The starting design is a nanobody set against a bacterial dihydrofolate reductase. Its CDR1 and CDR2 loops gather around one target loop, while CDR3 lies along the neighbouring strands. All structures and binding effects here are computed rather than measured, so they may be mistaken.

Target: MTIIAALTRKGVIGRDNDMPWHISEESKQFKKLTLGGTLIMGRKTFESIDSRPLPRRKHIIVSRSMPDSDGIDVCRTLDEAVDKAREYGREIFCAGGAEIYRQFLPQAKRLYMSYVKQDFSGDTYFPHFDLNEWRVVKEEDQEAFVFVEYERKNPT

Starting nanobody: QVQLQESGGGLVQAGGSLRLSCAASGGTFSLFNMAWFRQAPGKAREFAAGIRWINDGTDYEDSVKGRFTISRDNAKNTMYLQMNSLKPEDTAVYYCAAEKRLRVTIRRPPSSYDYWGKGTQVTVSS

This is the structural model for those sequences.
């Protein structure tokens, strides 16, 4: 159960239902890390990738009103989405947005966090998490962002 | 080129307080991970407190937790160490340090920090 996110150093993940930056190396890393897995995301996050599922991944969209469509699963709650994701037997990634991150965070065992170096203002934030509950497993300082892998110290 | 200058050291009685300052120049101050290290007589230089470029998050050596508070003022390019409830074992030369590379983990050895001040003496008498 993994969260994957890109955020500013102040925790901004979005502005006006979109990500305010485009970083090619972060996008490539996202695709590499999630390959072969199951992605859980909200409707707004799915629309931010042009409503196009990525190849070789399962996509589960959490939405109260979105109709089913070819190539994706639609669930009405996060709990339904997690149950569906477990049926696929693949690694499960939560890809946002903020409400979906907030609900997923208590059960997450791993975080893949990309901290963008440039400041961007925004209206949507990653939920608070206590760094004392998490161990840093890996850090990669790249040109436009710092990638950090966290593991939860005491899984509950 | 980044330059760091400590001030605020001195002699104080046990139980007293001091506030150290580290003035920085030559770089984008808010993007540095910064730290205070200390070196007691005859001992290695050791991490005391650090402040992250990410949301000014802090970390402390266990022996100073609850007594020391690190902070910074990006408008003044100055980092601070408020030291309360001082003990004789806090006697050391205190160094401010900054690193070139951006990381989340700041509690690391002196060799991983790139820029250093000359140090300021803190002496705590009983």
């Amino acid at each position: 159960m993994t969260i994957i996110a890109a955020l500013t150093r102040k925790g901004v993940i979005g502005r006006d239902n979109d990500m305010p930056w485009h970083i090619s190396e972060e996008s490539k890393q996202f695709k590499k890390l999630t390959l072969g897995g199951t992605l859980i995301m909200g409707r707004k996050t799915f629309e931010s990738i042009d409503s196009r599922p990525l190849p070789r991944r399962k996509h589960i969209i959490v939405s109260r009103s979105m109709p089913d469509s070819d190539g994706i699963d639609v669930c009405r709650t996060l709990d339904e989405a997690v149950d569906k994701a477990r049926e696929y037997g693949r690694e499960i990634f939560c890809a946002g947005g903020a409400e979906i991150y907030r609900q997923f965070l208590p059960q997450a065992k791993r975080l893949y966090m990309s901290y963008v170096k440039q400041d961007f203002s925004g209206d949507t934030y990653f939920p608070h998490f206590d760094l004392n509950e998490w161990r840093v497993v890996k850090e990669e300082d790249q040109e436009a962002f710092v990638f950090v892998e966290y593991e939860r110290k005491n899984p509950t | 080129q980044v330059q760091l200058q400590e001030s605020g050291g001195g002699l104080v009685q046990a139980g007293g307080s001091l506030r150290l300052s580290c003035a920085a120049s030559g770089g984008t101050f808010s993007l540095f991970n910064m730290a205070w290290f200390r070196q007691a007589p005859g001992k290695a230089r050791e991490f005391a407190a650090g402040i992250r470029w990410i949301n000014d998050g802090t970390d402390y050596e266990d022996s100073v937790k609850g007594r020391f508070t690190i902070s910074r003022d990006n408008a003044k390019n100055t980092m601070y160490l408020q030291m309360n409830s001082l003990k004789p074992e806090d006697t050391a030369v205190y160094y401010c340090a900054a690193e070139k590379r951006l990381r989340v983990t700041i509690r690391r050895p002196p060799s991983s920090y790139d820029y250093w001040g000359k140090g300021t003496q803190v002496t705590v008498s009983s």

Residues are numbered sequentially along each chain. The binder's S30 and N55 hydrogen-bond to the target's R9, and W53 and I54 rest on its Y115. In CDR3, R103, V104 and T105 all meet the target's E139. Each design is compared with the best so far, called the reference.

## Design 1: N55A

In the binder's CDR2, N55 makes a backbone-to-backbone hydrogen bond with the target's R9. Mutating it to alanine is predicted to weaken binding, and the complex has no reliable pose. Alanine could make the same bond, so asparagine may matter by shaping the loop.

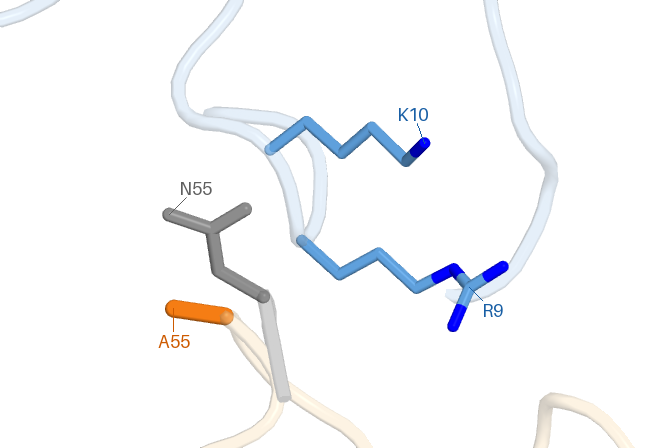
N55A beside the target's R9 and K10, with the old side chain gray, the new one orange and target residues blue. Each close-up shows one of several predicted models, with close polar atoms joined by dashes; only those that persist from model to model count as bonds in the text.

## Design 2: W53Y

The binder's W53, also in CDR2, lies against the target's R9, Y115, K117 and V146. With tyrosine here, predicted binding is greatly reduced. No dependable pose emerges, perhaps because a single ring cannot cover the surface that tryptophan spans.

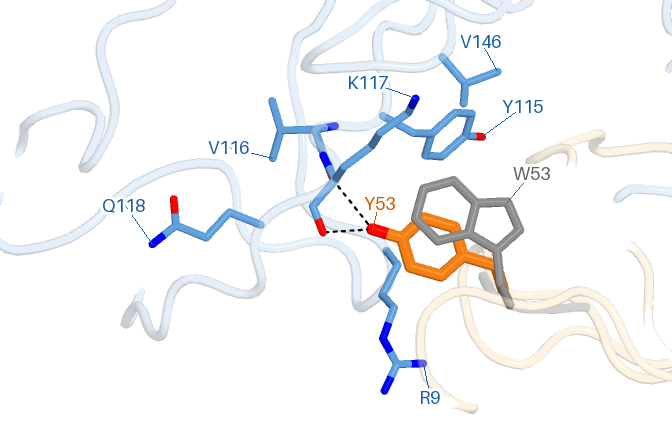
W53Y with the target's R9, Y115, K117 and V146.

## Design 3: L31W

L31, in the binder's CDR1, only grazes the target's R9 and K117. The tryptophan version ranks far higher and becomes the reference.

W31 presses against R9, K117, Q118 and D119. Its broad ring probably suits the long side chains of this polar patch, whose hydrocarbon stems offer surface to lie on. Elsewhere, the binder's N55 gains contact with K10, while W53 leaves K117 and L102 loses a backbone hydrogen bond to D141.

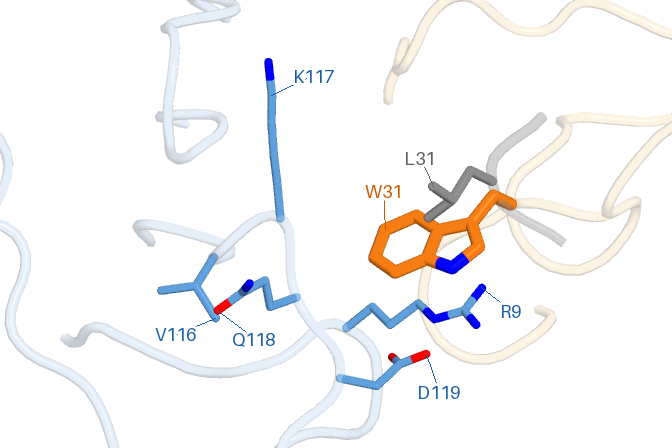
L31W with the target's R9, K117, Q118 and D119.

## Design 4: W31L and N55R

This design returns leucine to the binder's position 31, which covers the target's R9 and K117 to D119, and puts arginine at 55, which meets R9 and K10. It is expected to be a much weaker binder, and its placement is uncertain. Losing the ring and adding positive charge beside two basic residues could both contribute.

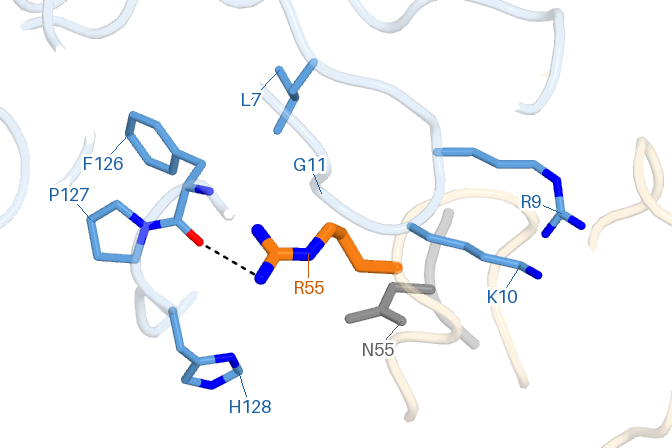
N55R near the target's R9, K10 and G11.

## Design 5: T105N

The binder's T105, in CDR3, hydrogen-bonds to the target's E139. With asparagine, predicted binding is essentially unchanged. N105 makes no lasting contact with the target, suggesting that the bond is dispensable. The reference keeps threonine.

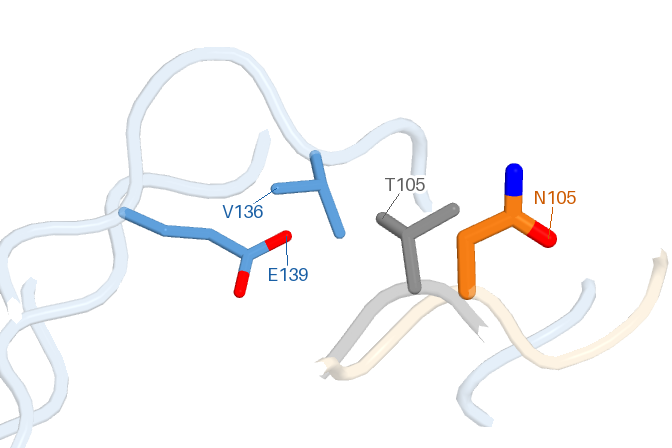
T105N near the target's V136 and E139.

## Design 6: W31E

Glutamate replaces the binder's W31, which lies across the target's R9, K117, Q118 and D119. The mutation is predicted to be very harmful. E31 merely brushes R9, and several neighbouring contacts rearrange. Despite the positive charges nearby, an acid seems a poor substitute for a broad ring.

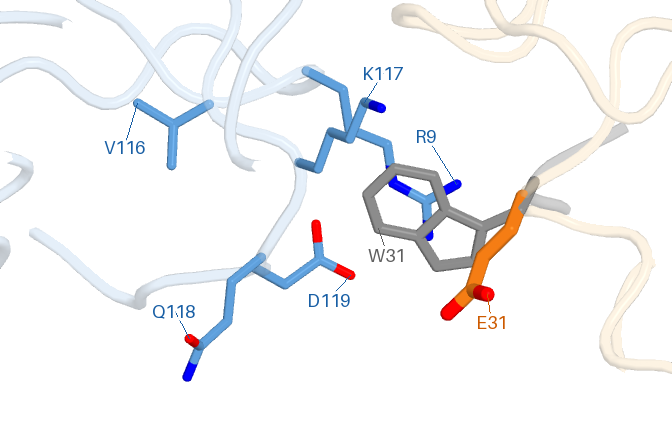
W31E with the target's R9, K117, Q118 and D119.

## Design 7: R52F

R52, in the binder's CDR2, makes only light contact with the target's L131. Phenylalanine here ranks far lower. F52 does settle against L131, but N55 loses K10, and the binder's R72 comes close to the like-charged R9 of the target. The rigid ring may gain its contact by nudging the nanobody into a poorer position.

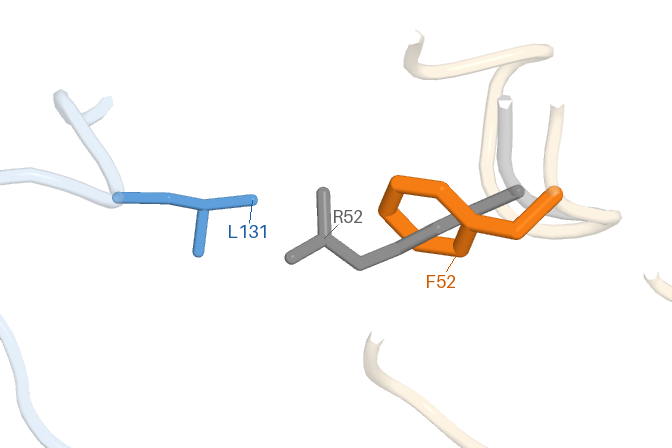
R52F beside the target's L131.

## Design 8: I54K

The binder's I54 rests on the target's Y115. Changing it to lysine is predicted to weaken binding sharply, leaving no trustworthy pose. A likely reason is that a compact hydrophobic side chain suits the tyrosine ring better than a charged one, especially with the target's R9 nearby.

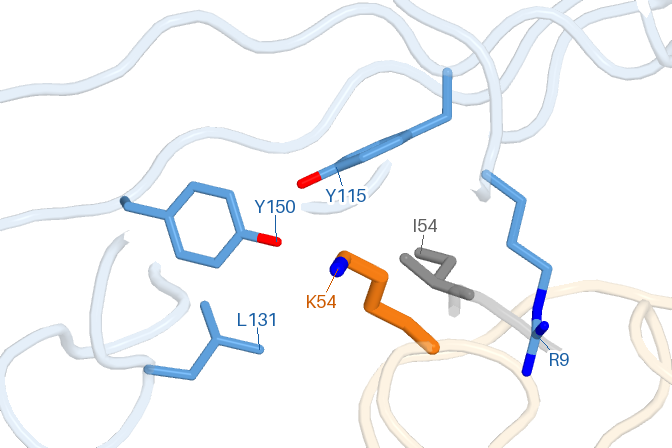
I54K among the target's R9, Y115, L131 and Y150.

## Design 9: F32L and R52L

Two binder residues become leucine: F32 in CDR1, which has no stable contact with the target, and R52, which skims its L131. Predicted binding is improved, and this becomes the reference, carrying W31, L32 and L52 forward.

Neither leucine touches more than its predecessor. In CDR3, however, R103 gains a salt bridge to the target's E139 and T105 meets V136, while V104 loses its backbone hydrogen bond to E139. N55 also lets go of K10. The pair may help indirectly by resettling the loops, and neither mutation can be credited alone.

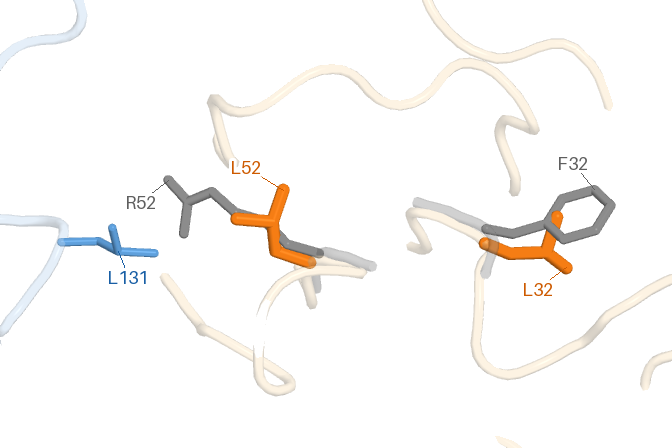
F32L and R52L, with the target's L131.

## Design 10: R103M

The binder's R103 now lies against the target's E139 and forms a salt bridge with it. Methionine here is predicted to be highly harmful, and the pose becomes unreliable. It offers a long side chain but no charge, which suggests that length is not enough.

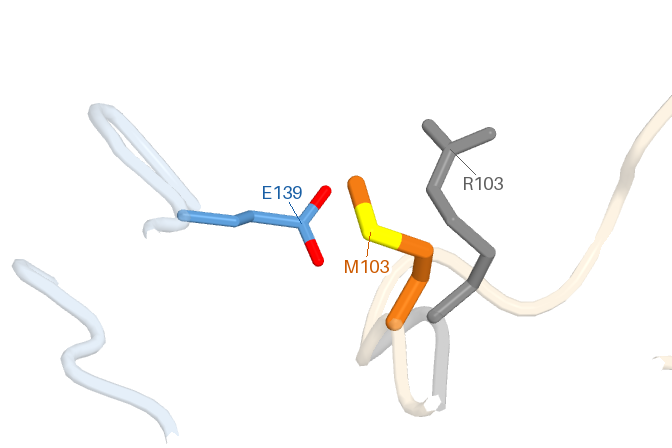
R103M near the target's E139.

## Design 11: W31L

Leucine replaces the binder's W31, this time alone, where the ring covers the target's R9, K117, Q118 and D119. Predicted binding falls steeply. L31 only grazes K117, and both a hydrogen bond from S30 to R9 and the R103 salt bridge disappear. The tryptophan may therefore steady contacts well beyond its own.

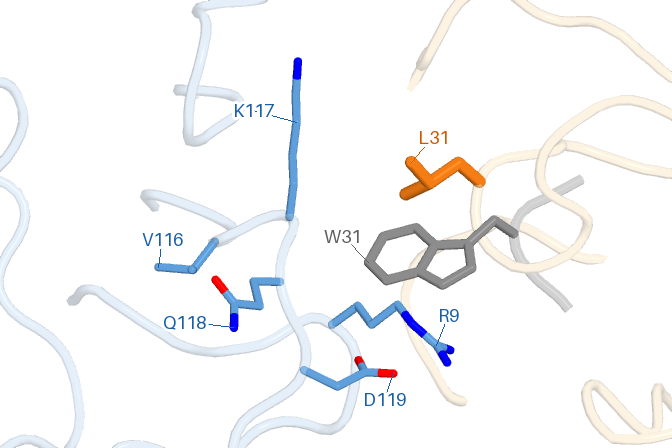
W31L with the target's R9, K117, Q118 and D119.

## Design 12: S30D and R103K

The binder's S30, hydrogen-bonded to the target's R9, becomes aspartate, while R103, paired with E139, becomes lysine. Together they rank far lower.

D30 keeps the backbone bond and adds packing and a salt bridge with R9. K103, though still positive, hardly reaches E139, and T105 loses V136. The shorter lysine is the likelier cause, although the two effects are not separated.

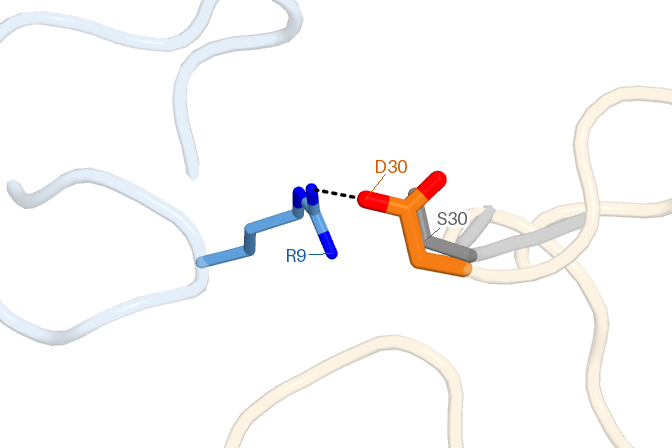
S30D beside the target's R9.

## Design 13: R103Y

Tyrosine takes the place of the binder's R103, the salt-bridge partner of the target's E139. This is expected to be a far weaker binder. Y103 makes only glancing contact with E139. Like methionine and lysine, it apparently cannot match arginine's combination of reach and charge.

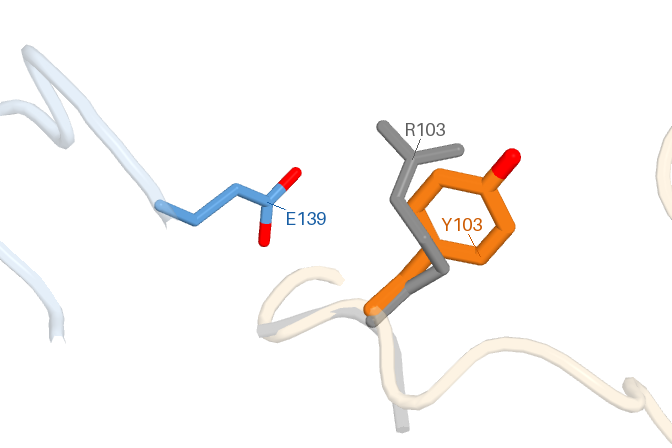
R103Y near the target's E139.

## Design 14: W31A

The binder's W31, spread over the target's R9, K117, Q118 and D119, is cut back to alanine. The mutation is predicted to weaken binding greatly. A31 scarcely touches R9, and a new contact between the binder's I54 and R9 does not appear to make up for the missing surface.

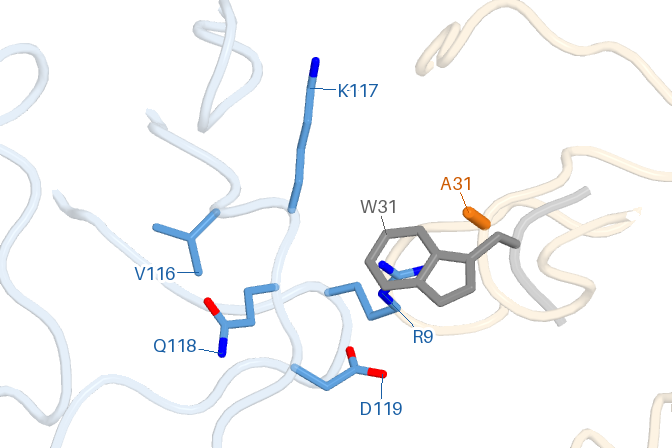
W31A with the target's R9, K117, Q118 and D119.

## Design 15: W31L and R103F

Here the binder's W31, on the target's R9 and K117 to D119, becomes leucine, and R103, on E139, becomes phenylalanine. The design ranks far lower and has no dependable pose. W31L is already costly alone, so the share due to R103F is unknown, though phenylalanine cannot form the salt bridge.

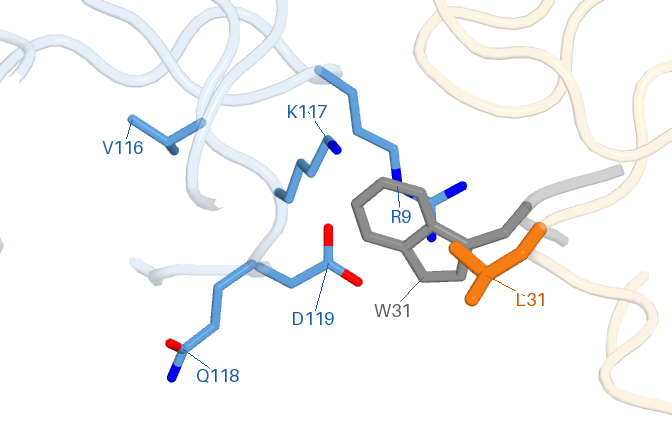
W31L laid onto the reference's pose, with the target's R9, K117, Q118 and D119.

## The final design

The best overall is design 9, carrying L31W, F32L and R52L. It ranks far higher than the start, and its interface is predicted with confidence.

Final nanobody: QVQLQESGGGLVQAGGSLRLSCAASGGTFSWLNMAWFRQAPGKAREFAAGILWINDGTDYEDSVKGRFTISRDNAKNTMYLQMNSLKPEDTAVYYCAAEKRLRVTIRRPPSSYDYWGKGTQVTVSS

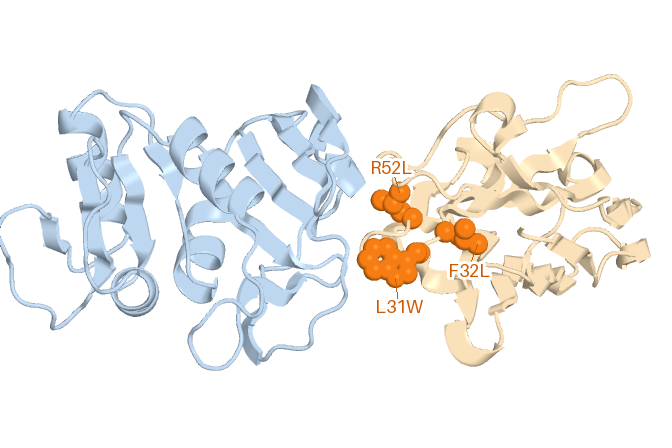
The final complex, with the target pale blue, the binder pale orange and side chains that differ from the start as orange spheres.

The predictions favor a binder that holds two areas of this target. Around the target's R9, Y115 and K117 to D119, they favor broad tryptophan rings at binder positions 31 and 53, hydrophobic isoleucine at 54 and asparagine at 55. At the target's E139, they favor arginine at 103, with V104 and T105 resting on the adjacent strand surface. Position 105 tolerates asparagine in the one design tested, and leucines at 32 and 52 are favored as a pair.

The changes to avoid, by the same predictions, are smaller or acidic side chains at 31, tyrosine at 53, lysine at 54, alanine at 55, phenylalanine at 52 and giving up the arginine at 103.